# Edits to a nanobody modelled against a molybdopterin synthase sulfur carrier subunit

The starting design was a 121-residue nanobody (VHH) lying across strands, loops and a short helix of its target, the molybdopterin synthase sulfur carrier subunit from Desulfurococcaceae. All structures and effects described here came from computational prediction and may not reflect real binding.

Target sequence: MMITVELLGVLRGRLGRDSIVKDVSGGMKLKELLKNLREEVPELKEAIEEDGSVTSSYVVFINGVDYYLLNGENYVLKDGDKVTLVPISHGG

Starting design: QVQLQESGGGLVQPGGSLRLSCAASGRTSSGETMSWFRQAPGKEREFVATAVWDGGVPFYADSVQGRFTVSRDNAKNTVYLQMNSLKPEDTAVYYCAIVGLDEDGKREHYWGQGTQVTVSS

Folding the sequences together gives this model.
């Protein structure tokens, strides 16, 4: 199943790319995806903890929906999902 | 702790416009997101739009892209949904949702009661 991880803000600039496409097994949870991404792309450690949880500096959106509205880190990924990592702005 | 109040719904002709408001009372946070969803009779609730904090690019469902605009007034803790070029398929109850922090610093979410939008010739 194909998942697109969209990178915004400082992550987009630091990594020089807009997105990462992953082919993952069915039934994978968001937390598992994020954990695997952190291991593959160490620059993502500012957004993703070692256990796959999201750091306090970022919010995750799934198809435009804040993941807390869906089941949080336990959200079960679906084919074609877009997962967007957005840094929280801290003023100017 | 957070209370949401939607308003601005009503009956409108196809091609018309409405502006929905969602006022949040209680506490706010810098990571707060405010979203609109809608549910038509016999259908599942679907995403419409998300307003993020300052400087964030909003998200829109494909079905409303270019017709709807989400915005927020942080001083009033209010999100707006400007709906233009309305179609009969936009008929639904529109719900506001907010994701913010609770008293313990954990992220929590809250839903409003909904406001009816009816687009009918």
């Amino acid at each position: 199943m194909m998942i697109t991880v969209e990178l915004l803000g400082v992550l987009r600039g630091r990594l020089g790319r807009d997105s990462i496409v992953k082919d993952v097994s069915g039934g994978m949870k968001l937390k598992e995806l994020l954990k695997n991404l952190r291991e593959e792309v160490p620059e993502l450690k500012e957004a993703i903890e070692e256990d796959g949880s999201v750091t306090s500096s970022y919010v995750v959106f799934i198809n435009g929906v804040d993941y807390y509205l869906l089941n949080g880190e336990n959200y079960v990924l679906k084919d074609g999902d877009k997962v967007t990592l957005v840094p929280i702005s801290h003023g100017g | 702790q957070v209370q949401l109040q939607e308003s601005g719904g009503g009956l409108v002709q196809p091609g018309g416009s409405l502006r929905l408001s969602c006022a949040a009372s209680g506490r706010t946070s810098s990571g707060e997101t405010m979203s609109w969803f809608r549910q038509a009779p016999g259908k599942e609730r679907e995403f419409v739009a998300t307003a993020v904090w300052d400087g964030g690019v909003p998200f829109y469902a494909d079905s409303v892209q270019g017709r709807f605009t989400v915005s927020r007034d942080n001083a009033k803790n209010t999100v707006y949904l400007q709906m233009n070029s309305l179609k009969p398929e936009d008929t639904a109850v529109y719900y506001c949702a907010i994701v913010g922090l609770d008293e313990d610093g954990k992220r929590e979410h809250y839903w409003g009661q909904g406001t009816q939008v009816t687009v009918s010739s």

Numbering is sequential along each chain, with no antibody scheme applied. Edits and unlabelled residues belong to the binder.

Thr33 of CDR1 and Thr50, Val52 and Phe59 of CDR2 gathered around target Phe61. Thr33 also hydrogen-bonded to target Asp66, and Thr50 to the backbone of target Gly64. Trp53 rested on target Val59, Val86, Ile88 and Ser89. Framework Phe37, Phe47 and Trp111, with CDR3 Ala97, Val99, Arg107 and His109, covered the target from Gly64 to Leu69. Each step was made from, and compared with, the best design so far, called the parent.

## Step 1: Ser35Met, Phe59Asn and Arg107Ile

Compared with the parent, the binder carrying Ser35Met, Phe59Asn and Arg107Ile showed a large predicted loss of affinity. No reliable pose emerged. Ser35 in CDR1 had grazed target Leu69, Phe59 had covered target Phe61, Gly64 and Thr84, and Arg107 had formed a salt bridge with target Asp66. Losing the ring or the charge could have been responsible.

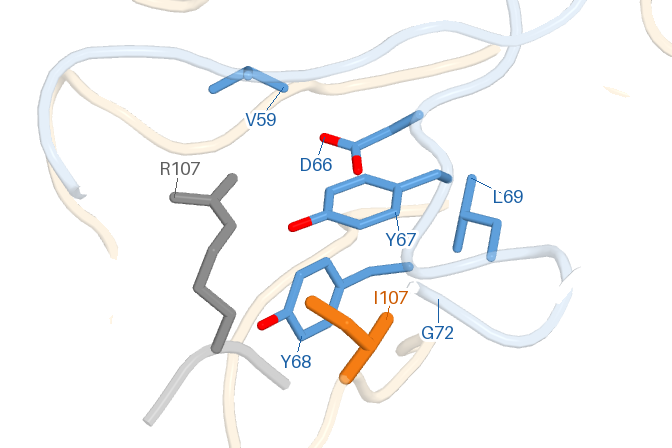
Arg107Ile overlaid on the parent's pose near target Asp66 and Tyr68, with the old side chain gray, the new one orange and target residues blue. Only one of the repeated predictions is pictured each time, with dashes for its possible hydrogen bonds; the text counts only contacts that most of the models share.

## Step 2: Thr50Asn and Phe59Tyr

Thr50Asn and Phe59Tyr pushed predicted binding downward. Asn50 kept the hydrogen bond to target Gly64, but neither new residue packed against target Phe61. The pose shifted, loosening Val52 and Trp53 as well. Added polarity may have suited this greasy patch poorly.

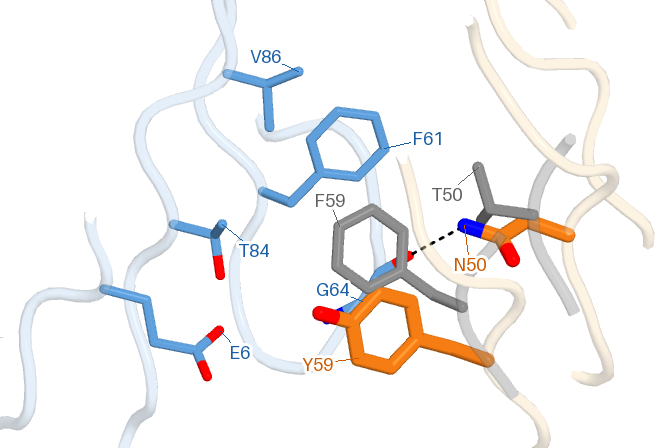
Phe59Tyr and Thr50Asn beside target Phe61, Gly64 and Thr84.

## Step 3: Glu32Leu and Asp54Ser

As a result of Glu32Leu and Asp54Ser, predicted affinity increased, and this variant became the parent. Glu32 in CDR1 had made no lasting contact, whereas Leu32 settled against target Val59 and Ile88, a natural match for an aliphatic side chain. Trp53 gave up those residues and target Val86. Ser54, like the aspartate, only brushed target Ser89. Arg107 gained a hydrogen bond to the backbone of target Tyr58 and packing against target Tyr67. The new leucine contacts offered a plausible explanation, though neither edit was tested alone.

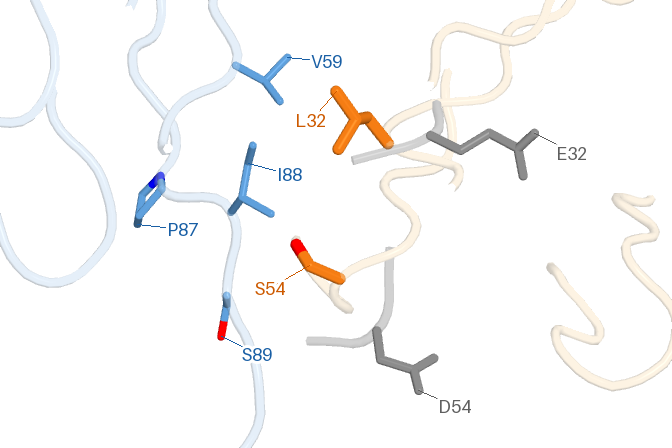
Asp54Ser and Glu32Leu beside target Val59, Ile88 and Ser89.

## Step 4: Thr33Ile, Thr50Arg and Leu101Ser

Against the parent, the binder with Thr33Ile, Thr50Arg and Leu101Ser lost much of its predicted affinity and could not be placed reliably. Isoleucine lacked the hydroxyl for bonding to target Asp66, and arginine may have been too large beside target Phe61. Leu101 in CDR3 had only skimmed target Ser56.

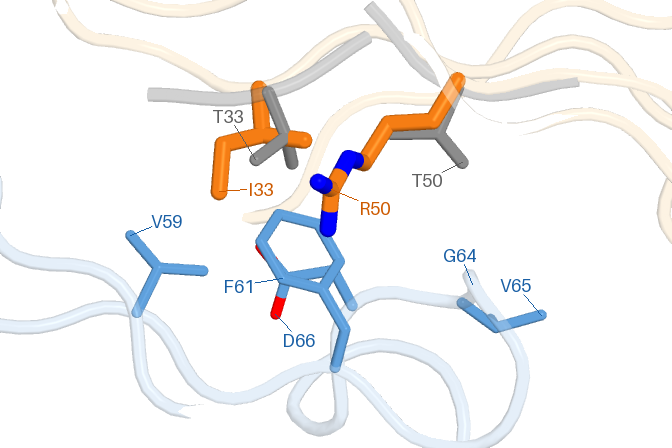
Thr33Ile and Thr50Arg overlaid on the parent's pose near target Phe61, Gly64 and Asp66.

## Step 5: Phe59His and Leu101Val

Phe59His and Leu101Val drove predicted binding sharply downward. His59 still met target Phe61 and Gly64 but not Thr84, suggesting that a smaller, more polar ring covered the site less well. Val101 made no lasting contact, and His109 stopped packing against target Tyr68.

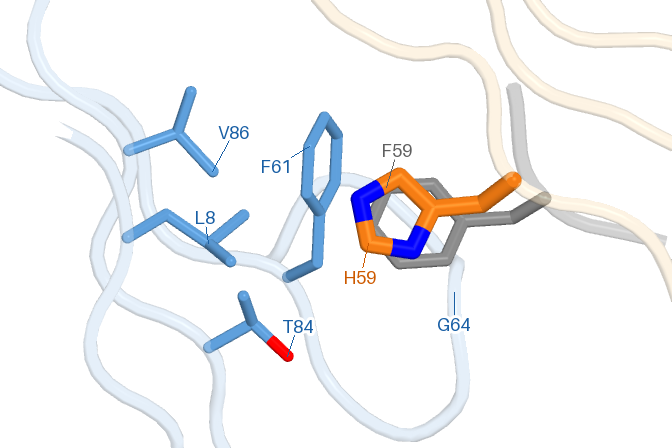
Phe59His beside target Phe61, Gly64 and Thr84.

## Step 6: Ser54Leu and Phe59Gly

With Ser54Leu and Phe59Gly, expected affinity decreased. Leu54 in CDR2 lay more fully against target Ser89, but Gly59 had no side chain to offer target Phe61, Gly64 or Thr84. The added contact apparently did not repay the missing ring.

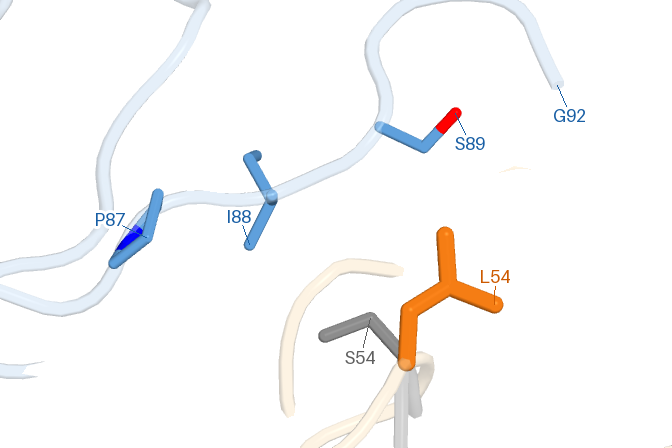
Ser54Leu beside target Ile88 and Ser89.

## Step 7: Thr33Asp and Ser54Leu

Relative to the parent, the binder carrying Thr33Asp and Ser54Leu showed a steep fall in predicted affinity, with no dependable pose. A carboxylate replaced the threonine that had bonded to target Asp66, so repulsion was a plausible cause. Leu54 had been accommodated in the previous step.

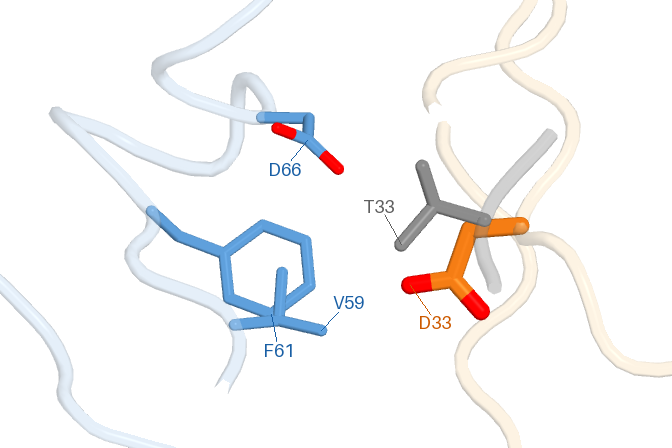
Thr33Asp overlaid on the parent's pose near target Phe61 and Asp66.

## Step 8: Phe59His and Val99Asn

Phe59His and Val99Asn sent predicted binding far downward, leaving the pose uncertain. Val99 had nestled against target Asp66, Tyr68 and Leu69. Both edits put polar groups where hydrophobic ones had packed, probably making burial more costly.

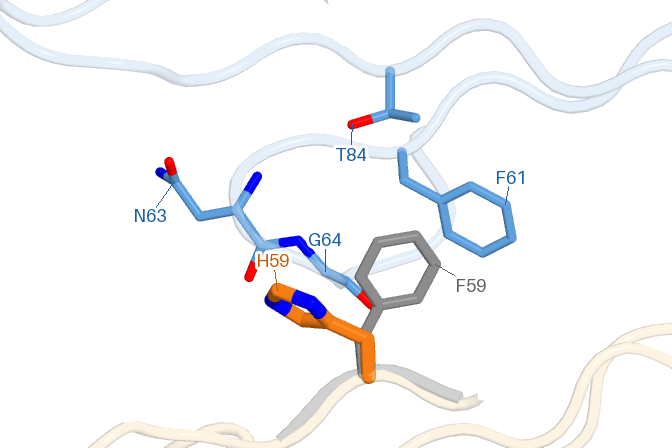
Phe59His overlaid on the parent's pose near target Phe61, Gly64 and Thr84.

## Step 9: Ser30Gly, Gly100Leu and Arg107Lys

Following Ser30Gly, Gly100Leu and Arg107Lys, computed affinity decreased greatly. Positions 30 and 100 made no stable target contact before or after. Lys107 stayed on target Tyr68 but lost the arginine's hydrogen bonds to target Tyr58 and Tyr67, while Trp111 left target Leu69. Positive charge alone seemed insufficient, although replacing Gly100 may also have strained CDR3.

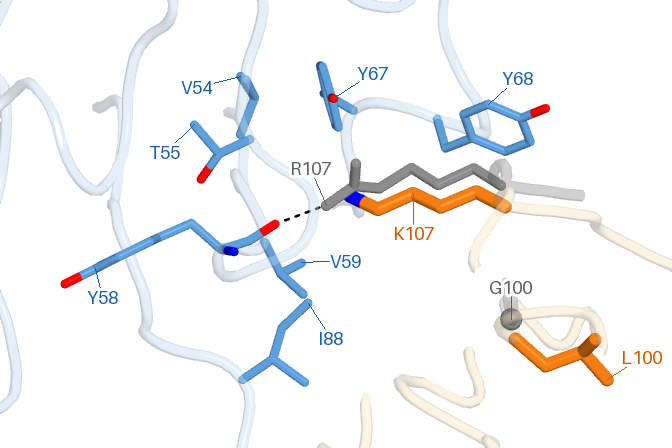
Arg107Lys and Gly100Leu with target Tyr58, Tyr67 and Tyr68.

## Step 10: Ser35Arg, Val52Leu and Glu108Gly

Compared with the parent, the binder carrying Ser35Arg, Val52Leu and Glu108Gly showed a large predicted loss of affinity and no settled pose. Larger side chains near target Leu69 (position 35) and Phe61 (position 52) may have crowded the interface. Glu108 had made only glancing contact with target Tyr68.

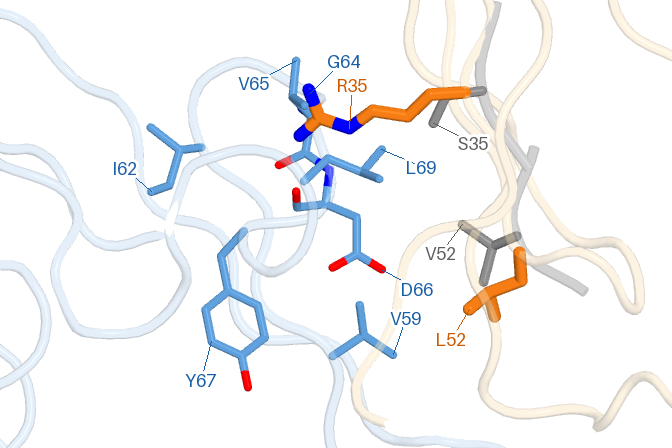
Ser35Arg and Val52Leu overlaid on the parent's pose near target Val65, Asp66 and Leu69.

## Step 11: Ser54Leu, Arg107Leu and His109Trp

Ser54Leu, Arg107Leu and His109Trp pushed predicted binding steeply downward, and no trustworthy complex was obtained. Leucine could not supply the side-chain hydrogen bonds of Arg107, and tryptophan added bulk where His109 had met target Tyr68 and Leu69. Either might have disrupted CDR3.

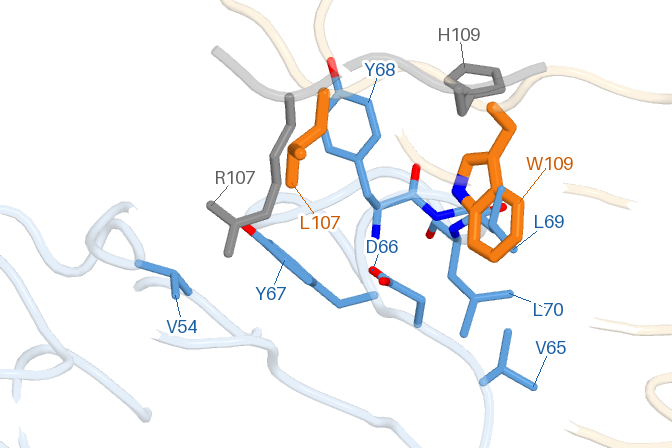
Arg107Leu and His109Trp overlaid on the parent's pose near target Tyr67, Tyr68 and Leu69.

## Step 12: Gly55Ile, Pro58Thr and His109Ser

As a result of Gly55Ile, Pro58Thr and His109Ser, predicted affinity increased, giving a new parent. In CDR2, Ile55 made light contact with target Val86 and Pro87, and Thr58, like the proline, stayed off the target. Ser109 kept target Tyr68 but released Leu69. Elsewhere, Val57 reached target Leu8 and Arg107 bonded to the backbone of target Val54. The benefit may therefore have come indirectly, through adjustment of the loops.

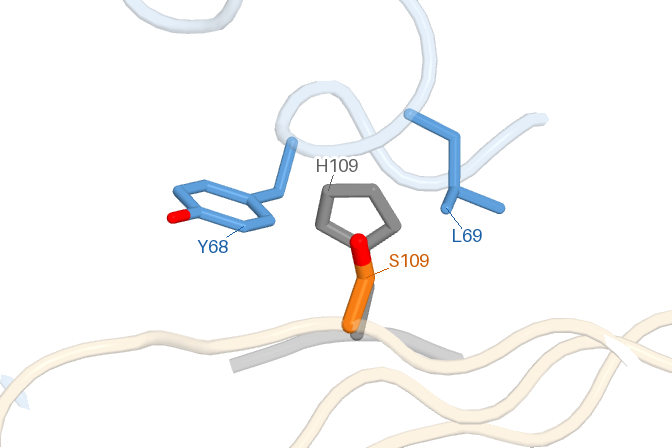
His109Ser beside target Tyr68 and Leu69.

## Step 13: Ile55Thr and Ser109Lys

Against the parent, the binder with Ile55Thr and Ser109Lys showed essentially no change in predicted affinity, and the parent was kept. Thr55 brushed the same target residues as isoleucine. Lys109 added packing on target Leu69 and a hydrogen bond to the backbone of target Tyr68, without evident net benefit.

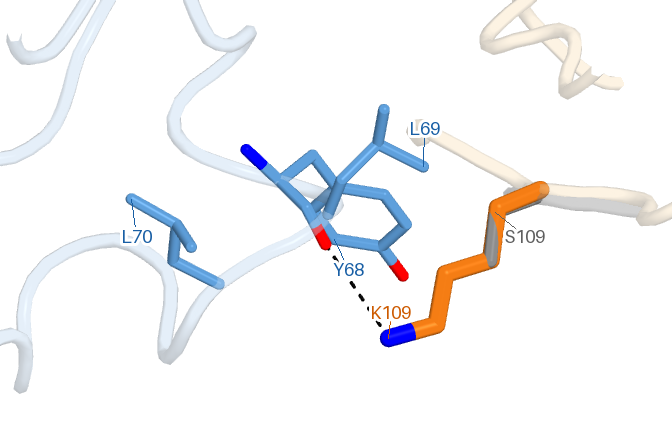
Ser109Lys beside target Tyr68 and Leu69.

## Step 14: Ser30Gly and Ser54Asn

Ser30Gly and Ser54Asn left predicted binding about where it was, and neither was carried forward. Position 30 remained off the target, and Asn54 gave up only faint contacts with target Ile88 and Ser89. Both positions appeared peripheral.

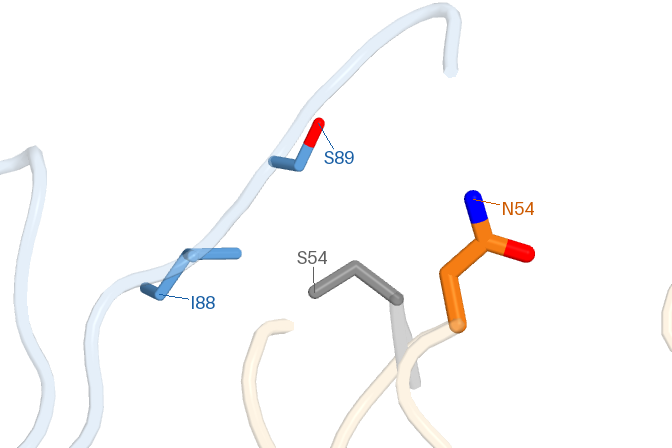
Ser54Asn near target Ile88 and Ser89.

## Step 15: Thr33Ser, Phe59His and Ala97Asp

With Thr33Ser, Phe59His and Ala97Asp, expected affinity decreased sharply. Ser33 kept the hydrogen bond to target Asp66 but lost the threonine's packing on it and on target Val59. His59 again missed target Thr84. Asp97 placed a charge against target Leu69, a probably costly substitute for alanine's methyl group.

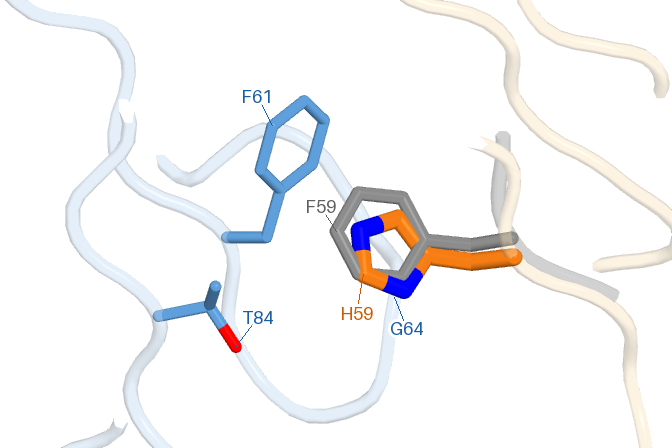
Phe59His beside target Phe61, Gly64 and Thr84.

## Step 16: Ser30Lys, Thr33Lys and Arg107Leu

Relative to the parent, the binder carrying Ser30Lys, Thr33Lys and Arg107Leu showed a large predicted loss of affinity. Lys30 stayed clear of the target, while Lys33 formed a salt bridge with target Asp66. Leu107 lost the bonds to the target backbone at Val54, Thr55 and Tyr58, and both Leu32 and Ala97 lost their packing. These losses apparently outweighed the new ion pair.

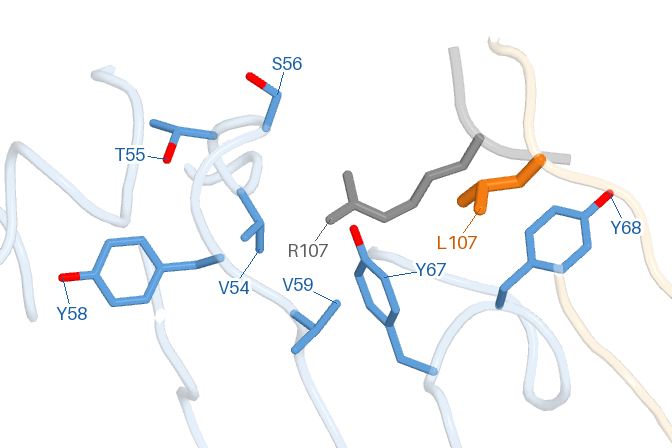
Arg107Leu beside target Val54, Thr55, Tyr58 and Tyr68.

## Step 17: Ser35Tyr, Val57Leu and Ser109Asp

Ser35Tyr, Val57Leu and Ser109Asp drove predicted binding far downward. Tyr35 packed against target Val65 and Leu69 and bonded to the backbone of target Asp66, and Asp109 bonded to target Tyr68. However, the pose moved, and Leu57 no longer met target Leu8. Arg107 gained a salt bridge with target Asp66, but Thr33 lost its bond there and Phe37 left target Val65. The bulky tyrosine may have gained its contacts by displacing its neighbours.

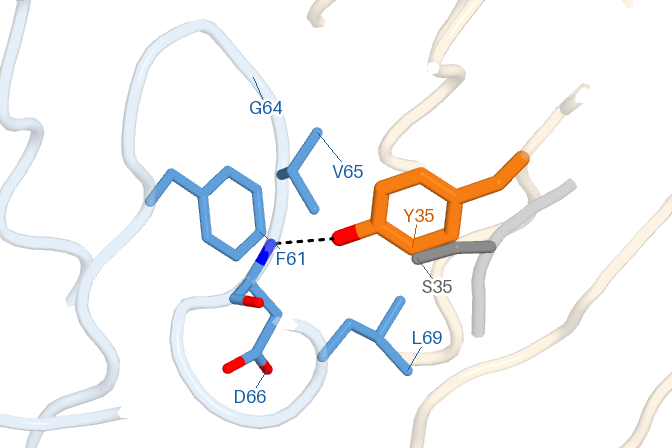
Ser35Tyr beside target Val65, Asp66 and Leu69.

## Step 18: Leu101Phe and Arg107Ile

After Leu101Phe and Arg107Ile, computed affinity decreased. Phe101 lost the leucine's packing against target Ser56. Ile107 held on to target Tyr68, but its side chain could not bond to target Val54, Thr55 or Tyr58. Leu32 and Thr33 also came away from target Val59, suggesting that CDR3 had helped to seat CDR1.

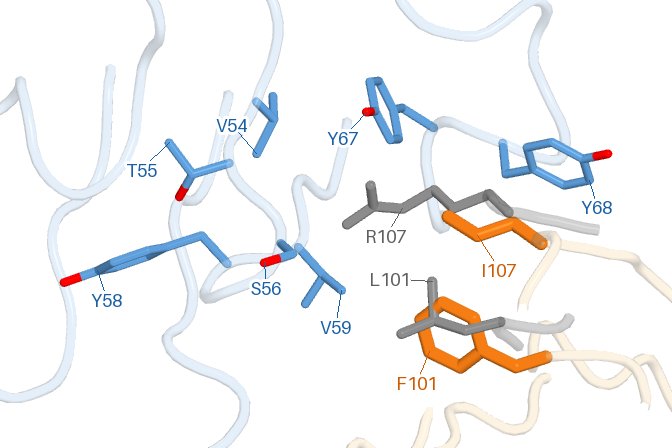
Arg107Ile and Leu101Phe near target Val54, Ser56, Tyr58 and Tyr68.

## Step 19: Thr33Leu and Arg107Ile

Compared with the parent, the binder carrying Thr33Leu and Arg107Ile showed a steep predicted loss of affinity and could not be positioned reliably. Both aliphatic replacements removed hydrogen-bond donors, which probably left target Asp66 and the target backbone around Thr55 without partners.

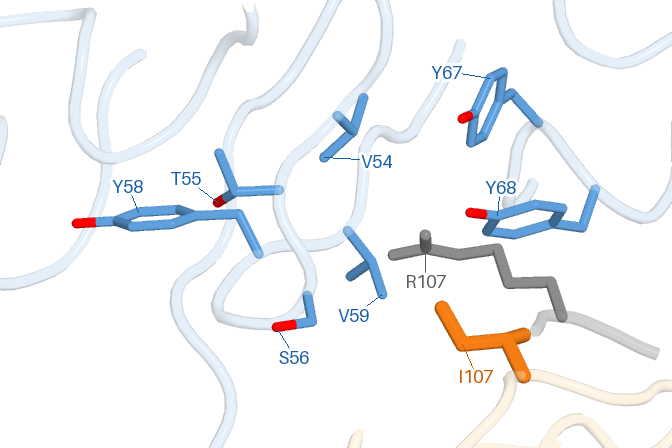
Arg107Ile overlaid on the parent's pose near target Val54, Thr55, Tyr58 and Tyr68.

## The final design

The best design came from step 12 and carried Glu32Leu, Asp54Ser, Gly55Ile, Pro58Thr and His109Ser. It was predicted to bind far better than the starting design, with a confidently modelled interface.

Final sequence: QVQLQESGGGLVQPGGSLRLSCAASGRTSSGLTMSWFRQAPGKEREFVATAVWSIGVTFYADSVQGRFTVSRDNAKNTVYLQMNSLKPEDTAVYYCAIVGLDEDGKRESYWGQGTQVTVSS

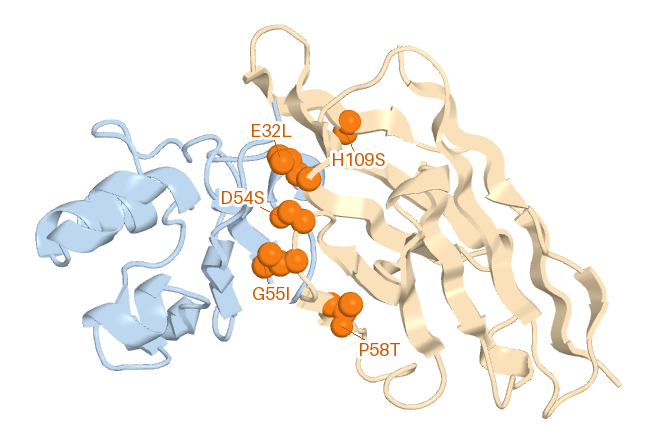
The whole final complex, with the target pale blue, the binder pale orange and side chains that differ from the start as orange spheres.

## What the target wants from a binder

Because edits always came in groups, preferences at single positions remain inferences. The predictions favored hydrophobic cover on three parts of the target: Phe59 and Val52 around target Phe61, Leu32 against target Val59 and Ile88, and Ala97, Val99 and the framework aromatics over target Val65 to Leu69. Val57 extended this cover to target Leu8.

They also favored well-fitted hydrogen-bond donors. Thr33 and Thr50 each combined packing on target Phe61 with a polar bond, to target Asp66 and Gly64 respectively. Arg107 bonded to the backbone of target Val54, Thr55 and Tyr58 while lying against target Tyr67 and Tyr68. Positions 30, 54, 55 and 109 appeared more permissive.

The predictions disfavored every variant that replaced Thr33, Thr50, Phe59 or Arg107, even with a similar residue, along with those placing bulk at position 35 or polar groups at 97 and 99. New contacts that came at the expense of this core did not improve predicted binding.